# Recognition of the cold shock-like protein CspD by a helical minibinder

The surface of the cold shock-like protein CspD that this binder covers is a sheet of β-strands with exposed aromatic side chains, bordered by loops that carry charged residues. The binder is a helical miniprotein of 86 residues.

Target sequence: MASGTVKWFNNAKGFGFICPDQGGEDVFAHYSTIEMEGYRTLKAGQPVQFEVEQGPKGMHASAISPTK

Starting binder sequence: PKEEYRKIFEELAKEAVLKNDVDEAVKFYDESADIIREMAGEMGISLEEAIDFTFDTATDLAEEYGNKDMVKVFKGLEFVAMHEMQ

Here is the predicted structure of the unmutated complex.
Amino acid sequence: MASGTVKWFNNAKGFGFICPDQGGEDVFAHYSTIEMEGYRTLKAGQPVQFEVEQGPKGMHASAISPTK
Amino acid sequence: PKEEYRKIFEELAKEAVLKNDVDEAVKFYDESADIIREMAGEMGISLEEAIDFTFDTATDLAEEYGNKDMVKVFKGLEFVAMHEMQ
């Protein structure tokens, strides 16, 4: 489980990037992996928790949830 | 016909790369969607292979211009395409 801050999120395509708190490359985020009730969107500056998966084209976030 | 499609995708992706603009990259995606399907059918390749070719073309252009941010944006849009176009 990692934490970070949403860098930006494009609502039209449901994707964006998270800036990890511990540094490193921005992590790709897709709306299908957002775990929340009601809204399934992110906002720039929003703190989140997430898991990182290694894919063939790089790392991406999964199980994304807002932190309180 | 592969080289002709490469030129088309390069032309469509160029504004996003030059402006470093995510909205232009989304426009590239929207303009490319029908062309990707046409290319797959004409060349007898899978939609996955056509999507890969399209976004590899865009990332290569972004790398040529040294635009590391847009490389990441195009790779993210490839993920979106694989999720939504199939």
């Amino acid at each position: 489980m990692a934490s970070g801050t949403v860098k930006w999120f494009n609502n039209a395509k449901g994707f964006g990037f998270i800036c990890p708190d511990q540094g490193g490359e921005d992590v790709f985020a897709h709306y299908s992996t957002i775990e929340m009730e009601g809204y399934r969107t992110l906002k720039a500056g929003q703190p989140v928790q997430f898991e990182v998966e290694q894919g063939p084209k790089g790392m991406h976030a999964s199980a994304i949830s807002p932190t309180k | 016909p592969k080289e002709e499609y490469r030129k088309i995708f390069e032309e469509l992706a160029k504004e996003a790369v030059l402006k470093n603009d995510v909205d232009e990259a989304v426009k590239f995606y929207d303009e490319s969607a029908d062309i990707i399907r046409e290319m797959a059918g004409e060349m007898g390749i899978s939609l996955e292979e056509a999507i890969d070719f399209t976004f590899d073309t865009a990332t290569d252009l972004a790398e040529e211009y040294g635009n590391k941010d847009m490389v990441k944006v195009f790779k993210g849009l490839e993920f979106v395409a694989m999720h939504e176009m199939q």

Helix 4 of the binder lies across the sheet, where K72, V73, L77, F79, V80 and H83 together cover the target's W8, F15, F17, F28 and H30. From helix 2, V22 meets target W8, while V26 and Y29 rest against target K13. Salt bridges join binder D30 to target K13, binder K72 to target E25, and binder D52, D56 and E78 to target K57.

All structures here, and all verdicts on whether a substitution strengthens, weakens or maintains binding, are computed rather than measured. Each mutant carries one substitution in the binder and is compared with the running best from which it is made, initially the starting design.

## K2L

The K2L mutant is level with the starting design by the score. Position 2 lies in helix 1, where neither lysine nor leucine keeps up any contact with the target, so trading a charge for a hydrocarbon has little apparent bearing on recognition. The lysine stays.

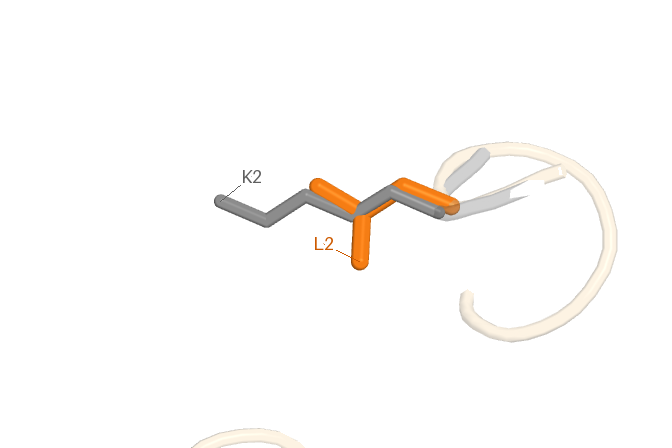
Close-up of K2L, with the old side chain gray and the new one orange; target residues, blue in these views, are too distant here to be drawn. In every panel, a dashed line is a polar contact in that particular model; the discussion ignores those that don't recur across predictions.

## D52R

Reversing a charge in helix 3 with D52R leaves the prediction about where it was. The aspartate forms a salt bridge with target K57, whereas the arginine finds no lasting partner. That bridge seems dispensable, perhaps because binder D56 and E78 also pair with the same lysine. The substitution is not kept.

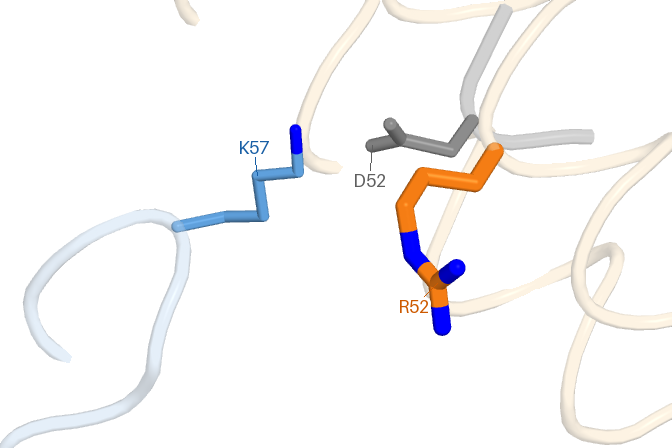
The D52R substitution beside target K57.

## H83F

With H83F, near the end of helix 4, the mutant comes out ahead in the prediction. Histidine lies against target H30 alone, while phenylalanine also reaches Y31 and S32. A salt bridge appears as well between binder E84 and target K13. The slightly larger, nonpolar ring probably covers this edge of the site more fully. H83F is carried forward in the new running best.

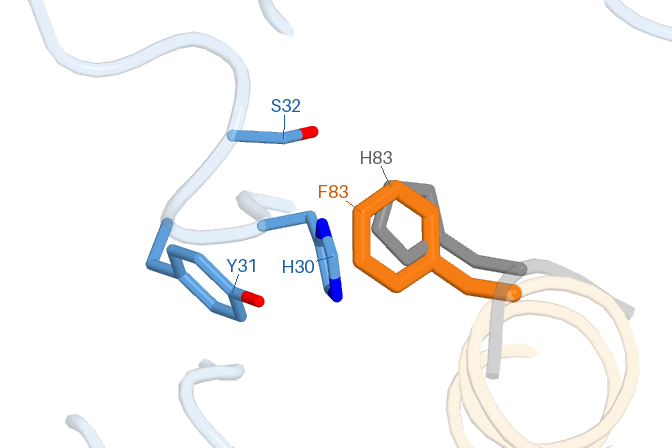
H83F with target residues H30, Y31 and S32.

## F79K

F79K is far inferior by the score and is discarded. In the running best, this helix 4 phenylalanine sits against target F28 and H30. The lysine mutant cannot be placed reliably on the target, so its contacts are unknown. A likely explanation is that a flexible, charged chain lacks the ring's flat packing surface and is costly to bury among aromatic groups.

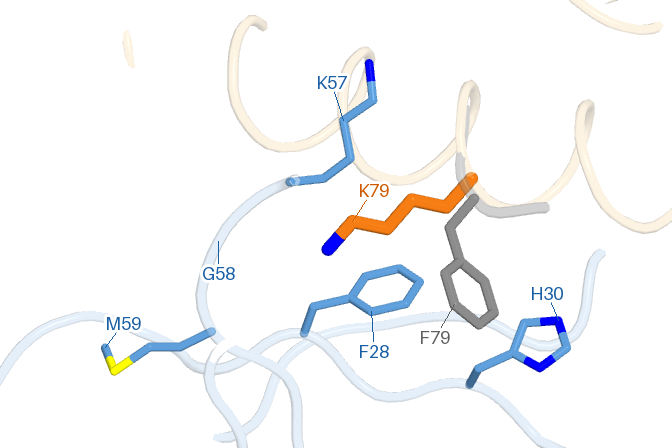
F79K amid target F28, H30, K57, G58 and M59.

## E84R

The E84R mutant falls behind the running best in the prediction. Glutamate at this helix 4 position pairs with target K13. Arginine leans against that lysine and hydrogen-bonds to the backbone of target A12 and K13, but it also brings two positive charges together. Their repulsion plausibly outweighs the added contacts, and E84 is retained.

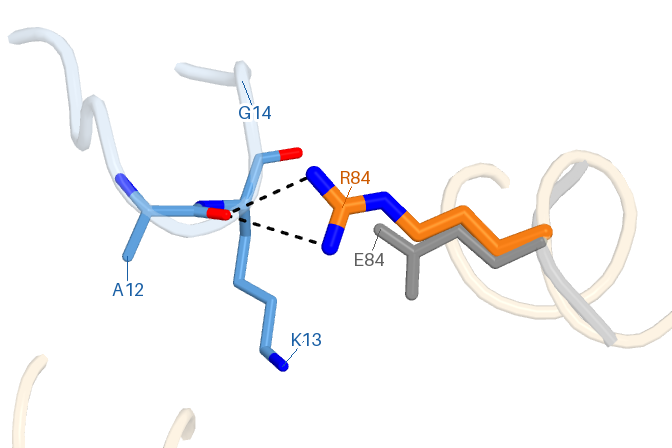
E84R next to target A12, K13 and G14.

## G76Y

G76Y puts the mutant far behind in the prediction. The glycine, in helix 4, only grazes target F15 and F28, and with tyrosine no trustworthy bound arrangement emerges. Sparse contact need not mean spare room: the absence of a side chain probably lets the helix approach the sheet closely, where a bulky ring would collide with it. The glycine stays.

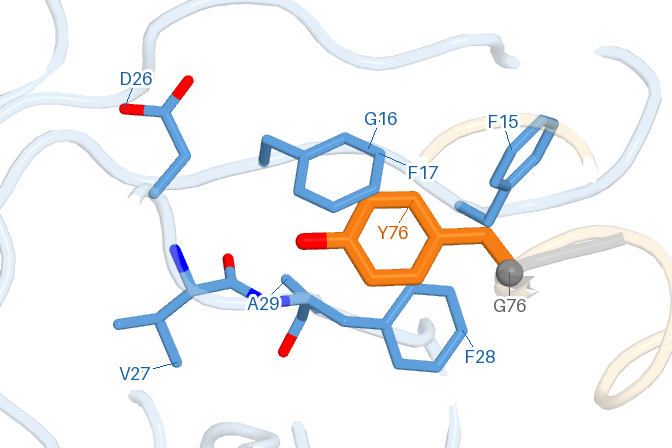
G76Y laid onto the earlier design's pose, with target F15, G16, F17, D26, V27, F28 and A29.

## D30Q

By the score, D30Q is inferior to the running best, and it is set aside. The helix 2 aspartate makes a salt bridge with target K13, which the neutral glutamine merely brushes. An amide can form hydrogen bonds but cannot offset a positive charge, so this ion pair appears to matter more than the one at binder position 52.

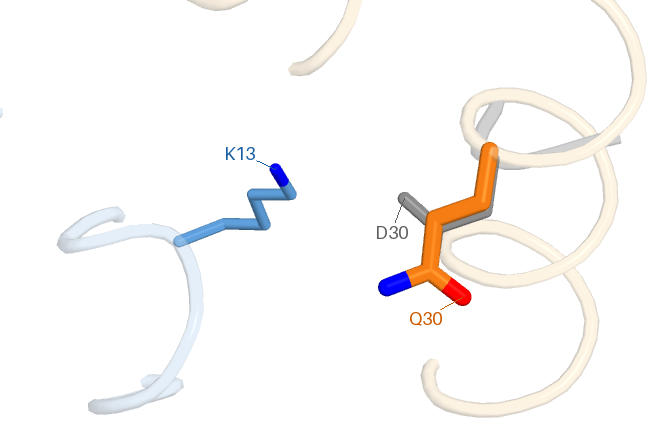
D30Q alongside target K13.

## E78D

Shortening a helix 4 acid with E78D makes no appreciable difference to the score. Glutamate both lies along target K57 and forms a salt bridge with it; aspartate, one methylene shorter, keeps only the packing. Again, a single bridge to this lysine seems expendable. The running best is unchanged.

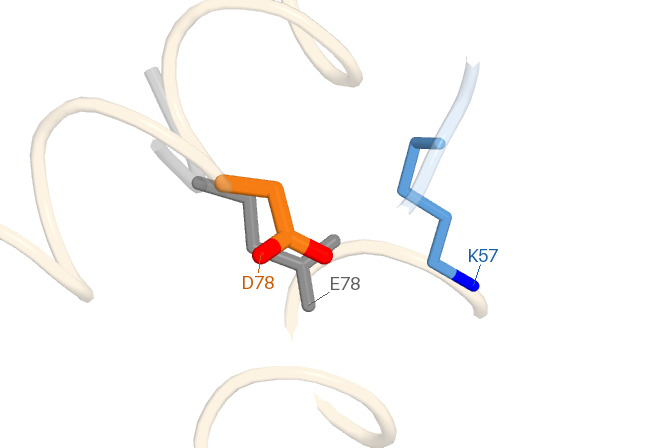
E78D and target K57.

## F83Q

The F83Q mutant comes out behind in the prediction and is dropped. Where phenylalanine spans target H30, Y31 and S32, glutamine holds no persistent contact. Elsewhere, binder L77 gains contact with target K13, while binder E84 loses its salt bridge to it. A flexible polar chain seems a poor replacement for the ring's broad surface.

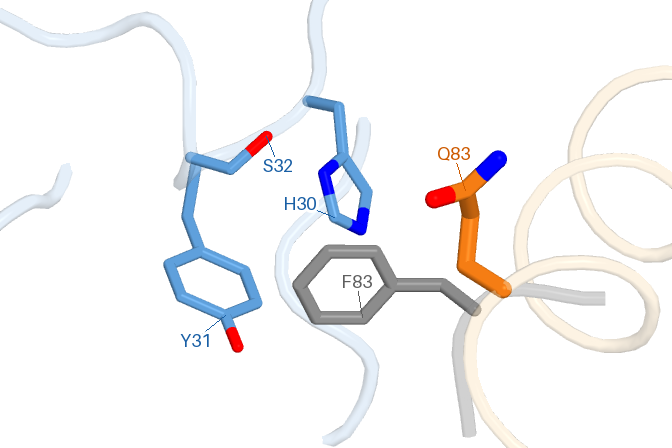
F83Q shown with target H30, Y31 and S32.

## E84D

E84D roughly ties with the running best by the score and is not adopted. The shorter acid gives up the salt bridge with target K13 and only skims target Y31. This suggests that E84R suffers from the introduced arginine more than from the missing bridge, and that the bridge is not the main benefit of H83F.

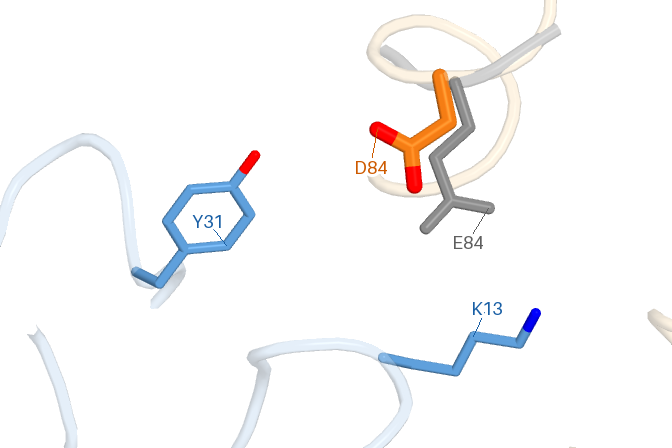
E84D with target K13 and Y31.

## E78L

The prediction is essentially unchanged by E78L. Leucine cannot form the glutamate's salt bridge, but it still rests against target K57, whose long aliphatic stem offers nonpolar surface. Glutamate, aspartate and leucine all make this contact and fare alike, so a charge at binder position 78 appears optional. E78 remains in the running best.

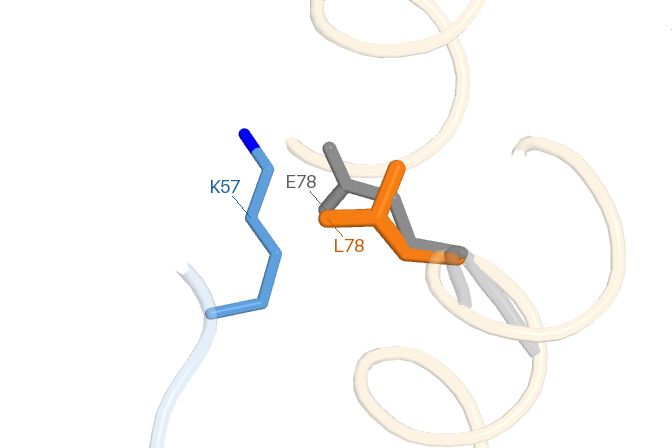
E78L beside target K57.

## F79V

F79V proves inferior by the score, and the phenylalanine is kept. Valine still touches target F28 and picks up K57, but no longer reaches H30. The setback is smaller than with lysine, consistent with a position where a nonpolar group does part of the job and a full ring is better able to span both target aromatics.

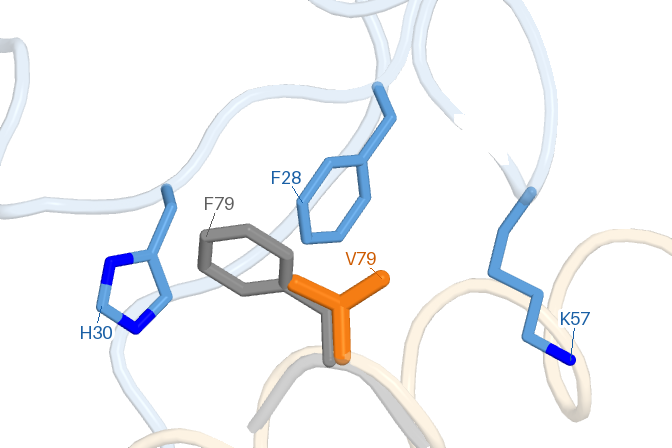
F79V with target F28, H30 and K57.

## D23N

The D23N mutant comes out about even in the prediction and is not carried forward. Aspartate and asparagine at this helix 2 position both make only glancing contact with target N10, so the charge seems to contribute little. Binder V73 loses its contact with target W8, without an evident cost.

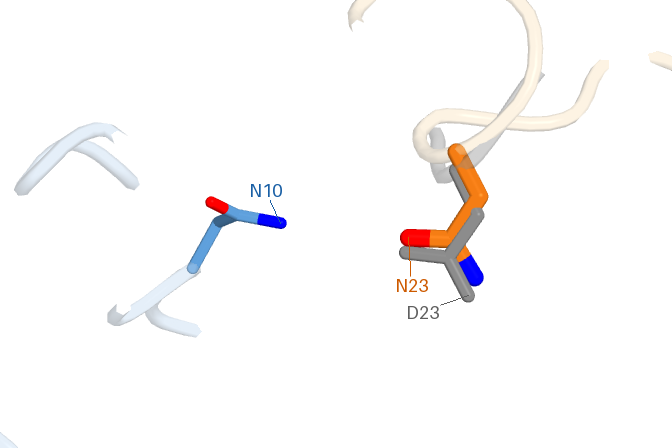
D23N near target N10.

## F83W

Enlarging the ring with F83W leaves the mutant behind in the prediction. Tryptophan keeps the packing against target H30 and S32, but meets Y31 through a hydrogen bond instead. Binder V73 also parts from target W8, although D23N tolerates that loss. The indole may fit this site less well than a phenyl ring, which the running best retains.

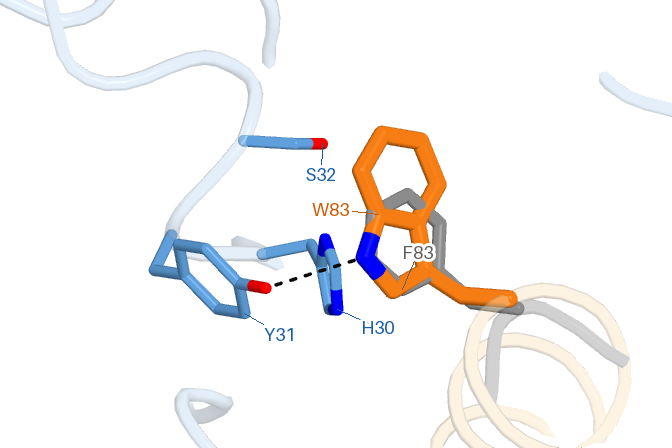
F83W alongside target H30, Y31 and S32.

## V22M

V22M is inferior by the score and is rejected. Valine and methionine both contact target W8 from helix 2, and the differences lie elsewhere: binder V73 loses target W8, while target K13 loses both its packing with binder V80 and its salt bridge with binder E84. The longer side chain may shift how the binder sits, loosening helix 4.

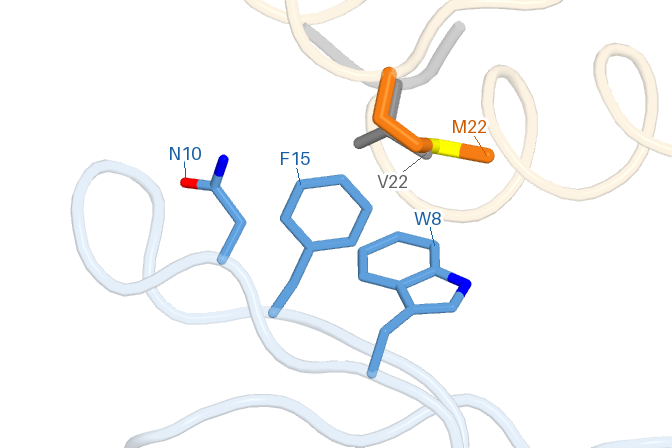
V22M with target W8, N10 and F15.

## L77M

The L77M mutant comes out far behind in the prediction, so the leucine stays. This helix 4 residue rests on target F15, whereas the methionine mutant yields no dependable model of the complex. The contacts do not explain so large an effect from so mild a substitution, though the branched shape of leucine may be important.

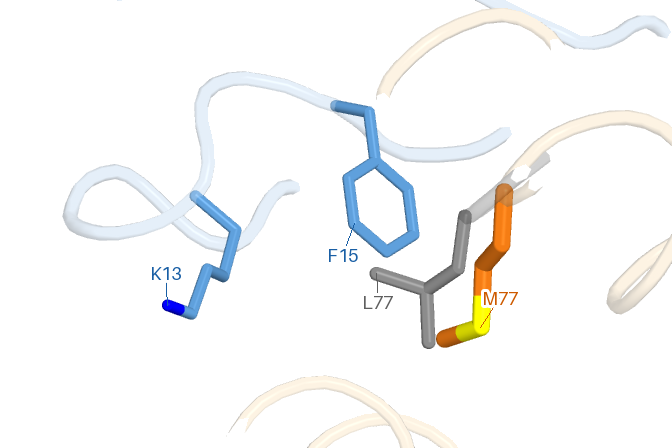
L77M next to target K13 and F15.

## F83E

Introducing an acid with F83E gives a mutant that is inferior by the score. Like glutamine, glutamate fails to settle against the target, forfeiting the ring's contacts with target H30, Y31 and S32. Since the neutral and charged chains both lose ground, lost packing is a likelier cause than charge alone. F83 is retained.

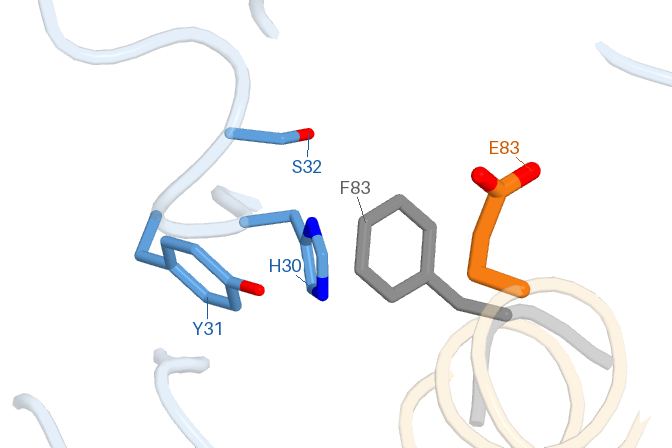
F83E with target H30, Y31 and S32.

## K75N

K75N is far superior by the score and becomes the running best. The helix 4 lysine scarcely reaches target K57, while asparagine nestles against it. Binder F79 now extends its contacts to target H60, and binder E78 stops packing against target K57 but keeps its salt bridge. Removing a long, positive side chain near a target lysine plausibly relieves repulsion and lets the helix seat better, although this mutant does not separate the effect of charge from that of size.

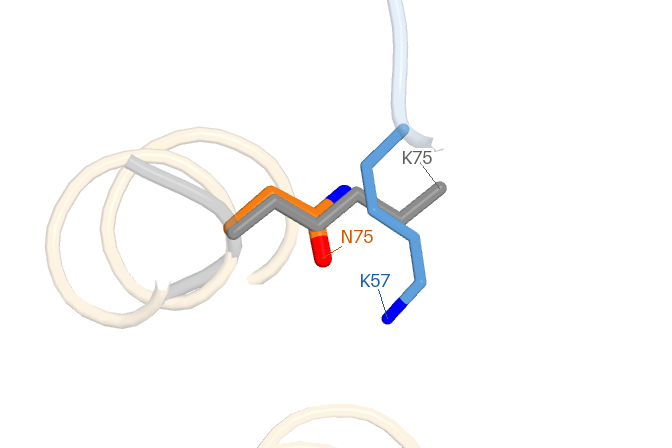
K75N beside target K57.

## E42R

With E42R, the prediction is on a par with that for the running best. Neither glutamate nor arginine at this helix 2 position has a sustained contact with the target, which probably explains why even a charge reversal is tolerated. The substitution is not kept.

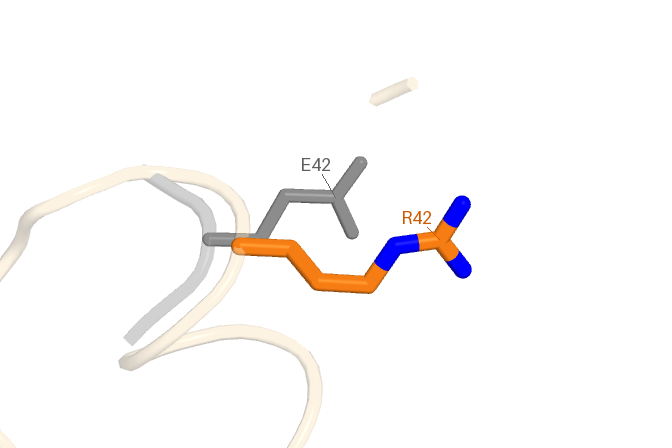
E42R, with no target residue near enough to be drawn.

## The H83F/K75N design

The best design overall is H83F/K75N, which comes out far ahead of the starting design in the prediction and has a confidently modelled interface.

Final binder sequence: PKEEYRKIFEELAKEAVLKNDVDEAVKFYDESADIIREMAGEMGISLEEAIDFTFDTATDLAEEYGNKDMVKVFNGLEFVAMFEMQ

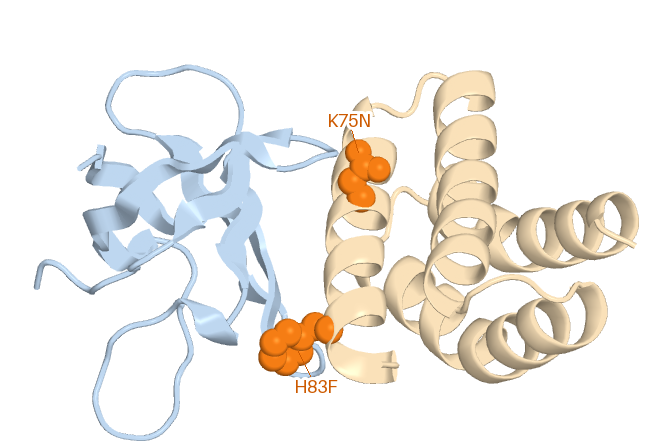
The whole final complex, with the target pale blue, the binder pale orange and the side chains changed by H83F/K75N as orange spheres.

## What CspD asks of a binder

The predictions favor a closely fitted nonpolar helix face over the target's aromatic sheet. Phenylalanine is the preferred residue of those tried at binder position 79, against target F28, H30 and H60, and at position 83, against target H30, Y31 and S32. They also favor leaving binder G76 small and keeping branched side chains at L77 and V22, over target F15 and W8 respectively. Binder V26, Y29, K72, V73 and V80 complete the modelled packing, but no substitution tests them.

Around the target's K13 and K57, the predictions favor a largely acidic or neutral rim. Target K13 is best served by keeping aspartate at binder position 30, with either acid at 84. Near target K57, asparagine is much preferred to lysine at binder position 75, while the salt bridge from binder D52 or E78 can be given up singly, with D56 in place.

The features to avoid, by the same predictions, are positive side chains at binder positions 75, 79 and 84, bulk at 76, methionine at 22 or 77, a small aliphatic group at 79, and flexible polar chains or an oversized ring at 83.